# Substitutions in an antibody Fv against an ArsR family regulator

The target was an ArsR family transcriptional regulator from Chloroflexota, and the binder an antibody Fv. All structures and binding changes here were computed from modelled interfaces, not measured.

Target: MPIYEYRQVNMRDLIKVFKALSDENRLRILNLLLLRECCVCEVVQVLGISQTRVSRSLSQLYDAGLLDRRSEGLWNIYTLSSHLTDDYRNLIVKAVEQALSNNPIAVNDRKQLAQSKRLCPSAAGIKAAQFNPANSSCS

Starting design: VH: QVQLVQSGAEVKKPGASVKVSCKAFGYTFTDYGMHWVRQAPGQGLEWVGWINPKYGVTKYAQKFQGRVTMTRDTSISTAYMELSRLRSDDTAVYYCARTIPPPNKKTLAVWGQGTMVTVSS VL: DIQMTQSPSSVSASVGDRVTIACRASQDIRDKLNWYQQRPGKAPQLLIYAADKLQSGVPSRFSGSGSGTDFTLTINSLQPEDFATYYCQQDRSYPLTFGGGTKLEIK

Computed backbone of the complex, before any changes:
């Protein structure tokens, strides 16, 4: 890997990253995103907490510069930021991945993600959906 | 040094299946995403799907959903793509491709030599 | 799906020329655009990622620019080994999609 000059990082930015990761649910979310991108609904299915808490947790990780997001139809899709390559935050993410490698909660969460499905949102929350994978839309 | 070596050319009849292998050399196989991209003769590039080799998680292009299965064997650093119910329009060169270093799982830096799959009656 | 449109589909040029290839995305992909070179009978090779970042080992005569929906690959002072087909590809979202290619031929 070539050596890049890291962007000048003040203490507040660094603290923001560590604060974003100082929470069990946010560590579990980061663990899932190491596997693949996820919609809010998939994270809800794995963690078993409210959509509001998941969305807040995803926003905190996003605001720390760890995630990218995009809209795809009715879903917000989150992924690890593609700009982390050659960024100090990538080193922190790698450390979390290594620390959680054999953690029983993290192992089970990875298994549960394989069972999860992208669900259509509803006004009151997430429900089992008539999702059609062929056109990636709710009907 | 870093290299992806794919299995040899295959000739198949419509309705059959093909399984293409991609053996990785010179790097930690489980640290990088592995993608499959195909190219029909004289045509452009078409993404088929990808696998996270560490965790076995996959994503497929919608047109292949239900016909393609991507797997890996981490003990021999090898990824596989199996395509079933072959049609003549599946005739193409199939490439495996490894990403740039993590956490990026979408930028394709290292490519195998390609495997020609011909589907004809 | 995000459609990628390349232009021109082919171009003839001489060694030493400057060539510009355009790529347009059907929706905003920010800087999530890659460029590949494919020589006849060979696999594609990554030239540029994140719109303007040169892959290791790629000569500085290659450059990329653009963001959003409109992107450009520029090759300054063409060399004989640059005659190939060039593809753009977005990696904003799955499925990953490629442009139709631009064949660069020697005049």
């Amino acid at each position: 890997m070539p050596i890049y000059e890291y962007r000048q990082v003040n203490m507040r930015d660094l603290i923001k990253v560590f604060k974003a990761l100082s929470d069990e649910n946010r560590l579990r979310i980061l663990n899932l995103l190491l596997l693949r991108e996820c919609c809010v609904c998939e994270v809800v299915q794995v963690l078993g907490i409210s959509q509001t808490r998941v969305s807040r947790s995803l926003s905190q990780l996003y605001d720390a510069g760890l995630l990218d997001r995009r809209s795809e139809g009715l879903w917000n899709i989150y992924t690890l930021s593609s700009h982390l390559t050659d960024d100090y935050r990538n080193l922190i993410v790698k450390a979390v991945e290594q620390a959680l490698s054999n953690n029983p909660i993290a192992v089970n969460d990875r298994k549960q993600l394989a069972q999860s499905k992208r669900l259509c949102p509803s006004a009151a929350g997430i429900k089992a959906a008539q999702f059609n994978p062929a056109n990636s839309s709710c009907s | 040094q870093v290299q992806l070596v794919q299995s040899g050319a295959e000739v198949k009849k419509p309705g059959a299946s093909v399984k293409v292998s991609c053996k990785a050399f010179g790097y930690t196989f489980t640290d990088y995403g592995m993608h499959w991209v195909r190219q029909a003769p004289g045509q452009g590039l078409e993404w088929v799907g990808w696998i996270n080799p560490k965790y076995g998680v996959t994503k497929y292009a919608q047109k292949f959903q239900g016909r393609v299965t991507m797997t890996r064997d981490t003990s021999i650093s090898t990824a596989y793509m199996e395509l079933s119910r072959l049609r003549s329009d599946d005739t193409a060169v199939y490439y495996c491709a490894r990403t740039i270093p993590p956490p990026n799982k979408k930028t394709l830096a290292v490519w195998g030599q390609g495997t020609m799959v011909t589907v004809s009656s | 799906d995000i459609q990628m449109t390349q232009s021109p589909s082919s171009v003839s040029a001489s060694v030493g020329d400057r060539v510009t290839i355009a790529c347009r995305a059907s929706q905003d992909i920010r800087d999530k655009l890659n460029w590949y070179q494919q020589r006849p009978g060979k696999a594609p090779q990554l030239l540029i990622y994140a719109a303007d970042k040169l892959q290791s080992g790629v000569p500085s005569r290659f450059s990329g620019s653009g963001s959003g929906t409109d992107f450009t690959l520029t090759i300054n002072s063409l060399q004989p080994e640059d005659f190939a087909t060039y593809y753009c590809q977005q990696d904003r979202s799955y499925p990953l999609t490629f442009g139709g290619g631009t064949k660069l031929e020697i005049k």

Numbering is sequential along each chain. H: and L: mark the binder's heavy and light chains; unprefixed residues are the target's.

In the starting model, CDR-H2 sat against a helix end: H:N52 hydrogen-bonded to the backbone of L34 and L35, while H:Y55 and H:V57 leaned on L35. Salt bridges joined H:D31 to K94, H:K54 to E97 and H:K106 to E37. In CDR-H3, H:P103 rested on L80 and L84. The light chain met E37, D68, R70 and S82.

## 1. H:N52L

When H:N52L was introduced, the predicted complex was weaker. Leucine cannot reproduce the asparagine's hydrogen bonds to the L34 and L35 backbone, a likely cause, although the mutant could not be placed reliably.

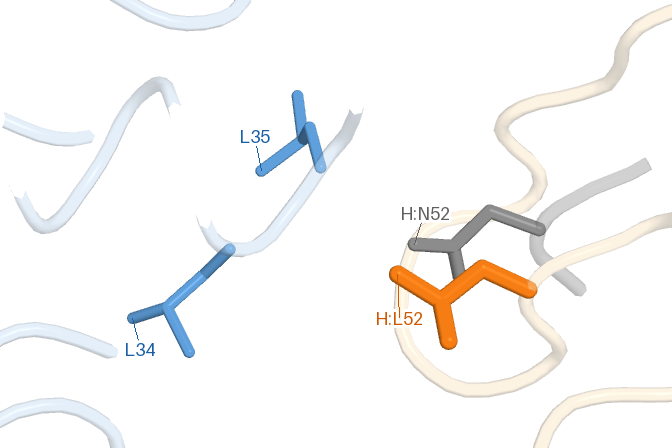
H:N52L beside L34 and L35, with the old side chain gray, the new one orange and target residues blue. Throughout, dashed lines are the polar contacts of just the one model drawn; only those that persist from model to model count as bonds in the text.

## 2. L:Y94R

For L:Y94R, the computed verdict was a loss. The CDR-L3 tyrosine had lain against E37. Arginine might have paired with that carboxylate, but no dependable pose emerged, suggesting that opposite charge was no substitute for the ring's packing.

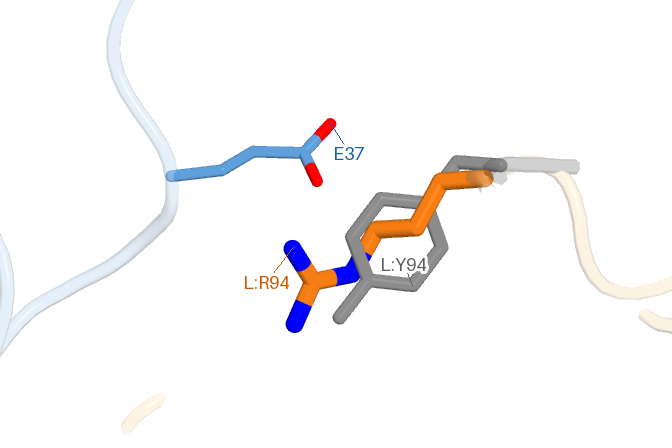
L:Y94R near E37, with the mutant laid onto the earlier pose.

## 3. H:D31S

As for H:D31S, the Fv was predicted to bind worse. The CDR-H1 aspartate had formed a salt bridge with K94, which a short, neutral serine cannot do. That probably mattered, though the mutant's position was uncertain. The starting sequence remained the working design.

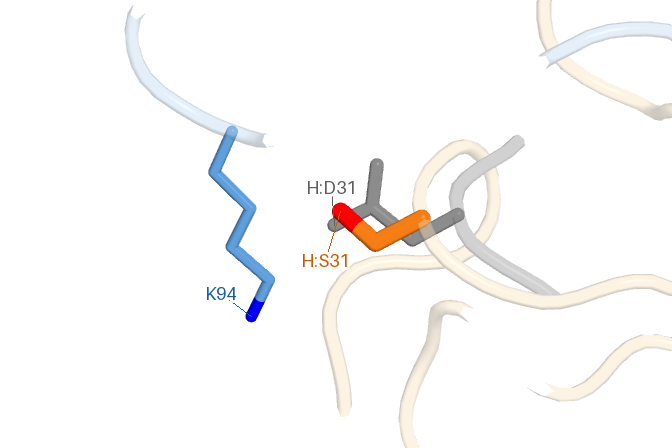
H:D31S beside K94.

## 4. H:P103F

The predicted outcome of H:P103F was an improvement. Phenylalanine kept the proline's contacts with L80 and L84 and also reached L34, N90, V93 and K94, while the H:P102 backbone lost its hydrogen bond to N90. The ring may have suited this partly hydrophobic surface, or removing proline may have relaxed CDR-H3. The substitution entered the working design.

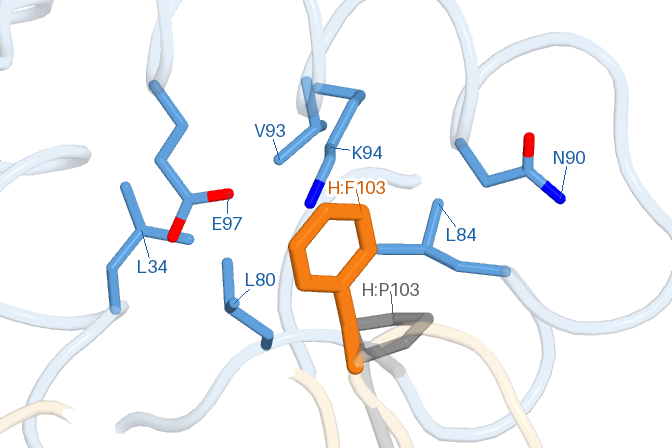
H:P103F among L34, L80, L84, N90, V93, K94 and E97.

## 5. H:N104T

With H:N104T in place, the modelled complex was weaker than the working design's. Asparagine had only grazed S82 and T85; threonine brushed L33, T79 and L80 instead, and L:K32 settled against S82. These marginal contacts did not explain the loss.

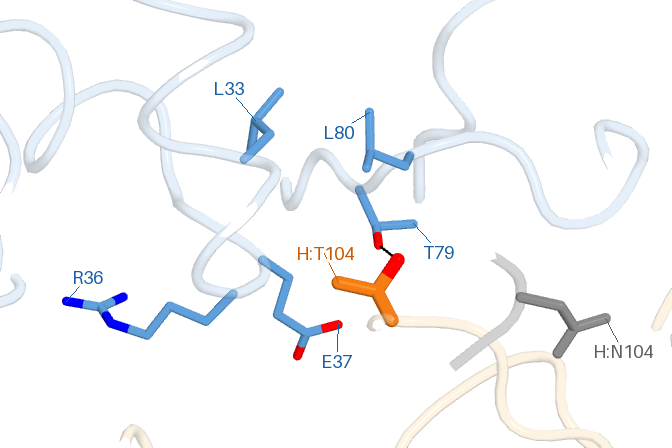
H:N104T near L33, T79 and L80, with the old binder laid onto the new pose.

## 6. L:Y94K

The verdict on L:Y94K was a predicted loss. Lysine found no lasting partner where tyrosine had covered E37. The H:K106 salt bridge to E37 and the H:F103 contact with L84 also went, although CDR-H3 gained hydrogen bonds to the L33 and S82 backbone. With both basic replacements faring worse, the ring seemed the useful feature.

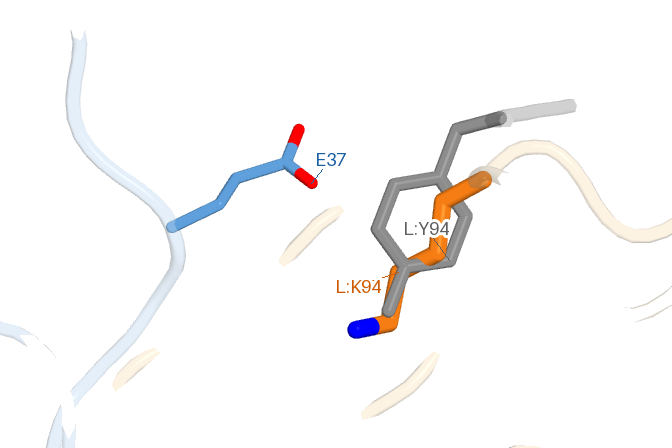
L:Y94K beside E37.

## 7. H:N104L

With H:N104L, the binder was expected to bind far worse. Leucine traded light contact with S82 and T85 for packing against L34 and L80, while H:F103 left K94 and L:R30 lost a salt bridge to D68. Like threonine, it shifted toward L80, so asparagine may have helped keep the loop seated.

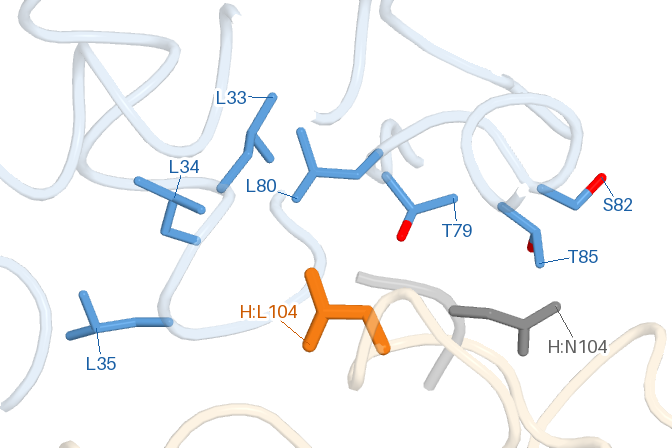
H:N104L among L34, L80, S82 and T85.

## 8. L:K32P

L:K32P made no appreciable difference to predicted engagement. The CDR-L1 lysine's salt bridge to D68 and hydrogen bond to S82 vanished, and proline made no consistent contact. L:R30 also lost D68 and H:F103 lost L34. A new hydrogen bond from H:K105 to the L34 backbone may have partly compensated. The working design kept lysine.

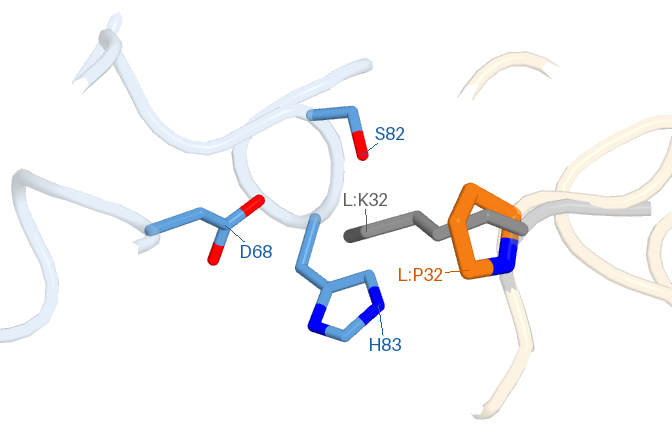
L:K32P near D68, S82 and H83.

## 9. H:V57L

When H:V57L was introduced, the computed complex was much weaker. Valine had fitted against L35 and R36, and the mutant gave no trustworthy pose. Since both side chains are hydrophobic, leucine's greater length or different branching was the likelier problem.

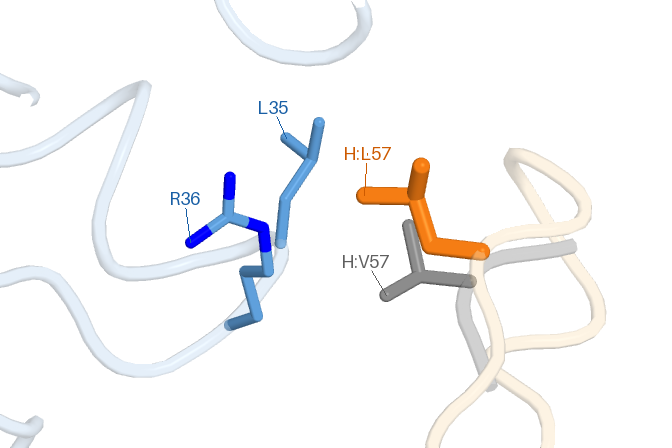
H:V57L beside L35 and R36.

## 10. L:R92Y

For L:R92Y, the modelled verdict was a gain. Both residues lay against R70, but arginine's hydrogen bond to the R69 backbone gave way to one from the tyrosine's own backbone to R70. L:R30 took up the R69 backbone and released D68. Removing a positive charge beside R70 plausibly helped, and tyrosine was carried forward.

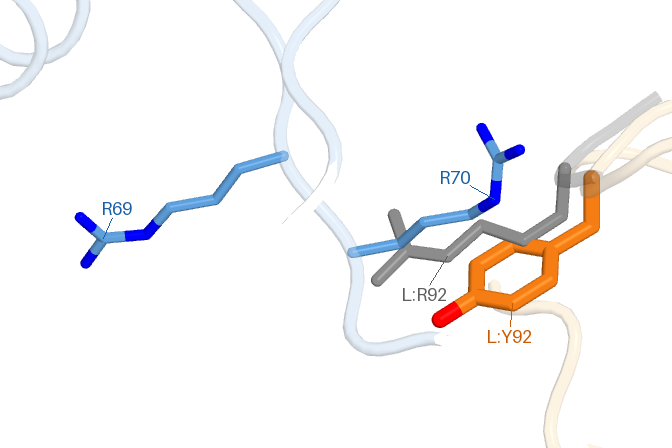
L:R92Y beside R69 and R70.

## 11. H:K54Y

As for H:K54Y, predicted binding ended up far worse. Lysine had formed a salt bridge with E97, whereas tyrosine held no stable contact. This part of CDR-H2 apparently needed a positive charge facing the helix.

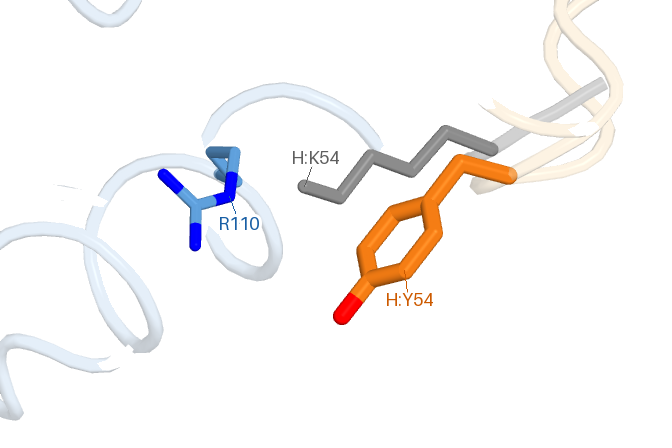
H:K54Y with R110, the old binder laid onto the new pose.

## 12. H:F103I

The computed outcome of H:F103I was essentially no change. Isoleucine maintained none of the ring's packing on L34, L80, N90, V93 and K94, but H:N104 gained a hydrogen bond to the L33 backbone and H:K105 met S82. Either these compensated, or the earlier gain here owed more to removing proline than to adding a ring. Phenylalanine stayed.

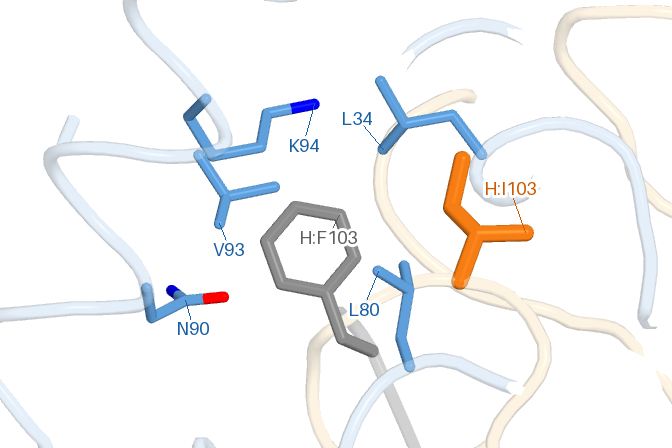
H:F103I among L34, L80, N90, V93 and K94.

## 13. H:N52V

With H:N52V introduced, the predicted complex was far weaker. Valine merely brushed L35, and new packing of L:K53 on D86 did not make up the difference. Like leucine, valine lacks an amide, which again pointed to the hydrogen bonds with the L34 and L35 backbone.

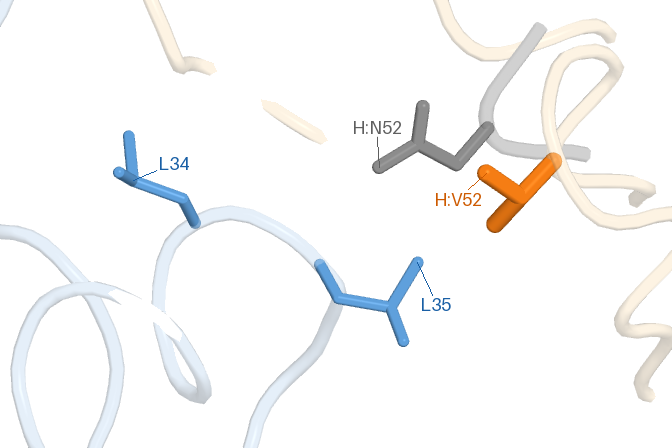
H:N52V beside L34 and L35.

## 14. H:P101A

The verdict on H:P101A was a large predicted gain. Proline had scarcely reached T85, whereas alanine packed against it. H:F103 extended to E97 and H:N104 closed onto S82, although H:K54 came near the like-charged K94. Releasing proline's backbone constraint probably let CDR-H3 seat more closely. Alanine joined the working design.

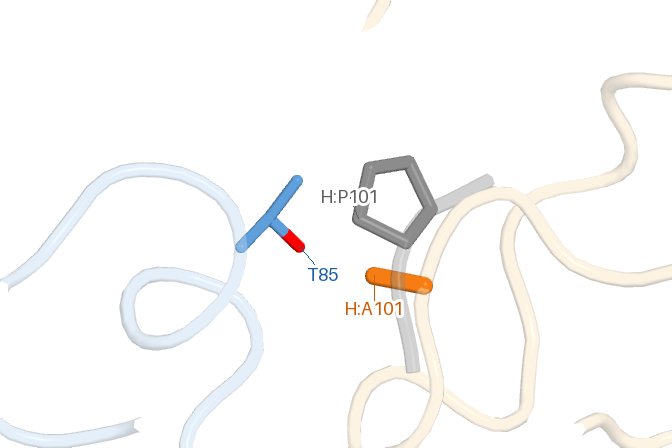
H:P101A beside T85.

## 15. L:R30Q

With L:R30Q, the Fv was predicted to bind about as well as before. Glutamine preserved arginine's hydrogen bond to the R69 backbone, and L:K32 added packing against D68, so the charge appeared dispensable. The working design retained arginine.

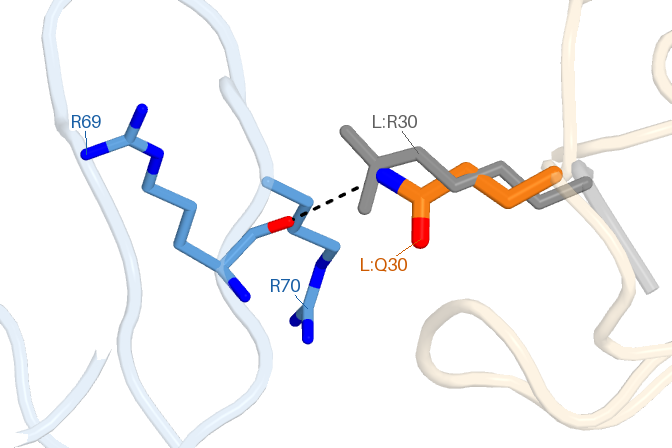
L:R30Q near R69 and R70.

## The final design and what the target favored

The best design combined H:P101A/H:P103F/L:R92Y. It was predicted to bind far better than the start, with a confidently modelled interface.

Final design: VH: QVQLVQSGAEVKKPGASVKVSCKAFGYTFTDYGMHWVRQAPGQGLEWVGWINPKYGVTKYAQKFQGRVTMTRDTSISTAYMELSRLRSDDTAVYYCARTIAPFNKKTLAVWGQGTMVTVSS VL: DIQMTQSPSSVSASVGDRVTIACRASQDIRDKLNWYQQRPGKAPQLLIYAADKLQSGVPSRFSGSGSGTDFTLTINSLQPEDFATYYCQQDYSYPLTFGGGTKLEIK

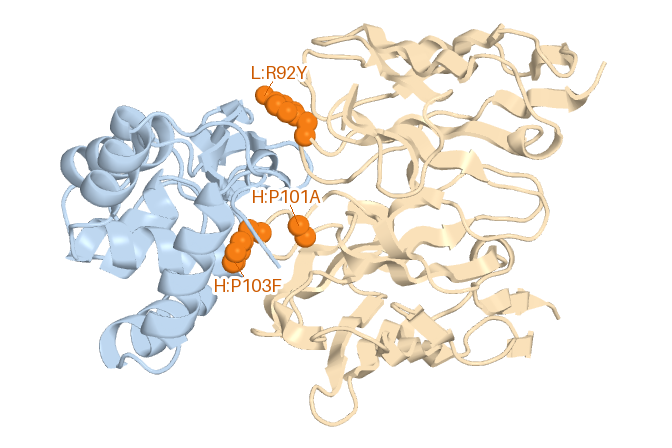
The final complex, with the target pale blue, the binder pale orange and side chains differing from the start as orange spheres.

The predictions favored an asparagine at H:52 for the L34 and L35 backbone, a compact valine at H:57, and complementary charges along the helix, with H:D31 facing K94 and H:K54 facing E97. In CDR-H3 they preferred alanine at H:101, phenylalanine or isoleucine at H:103, and asparagine at H:104. In CDR-L3 they favored tyrosines at L:92 and L:94, against R70 and E37, while L:30 and L:32 each tolerated the one replacement tried.

They argued against aliphatic residues at H:52, leucine at H:57, removing the charge at H:31 or H:54, proline at H:101 or H:103, threonine or leucine at H:104, and basic residues in place of either CDR-L3 tyrosine.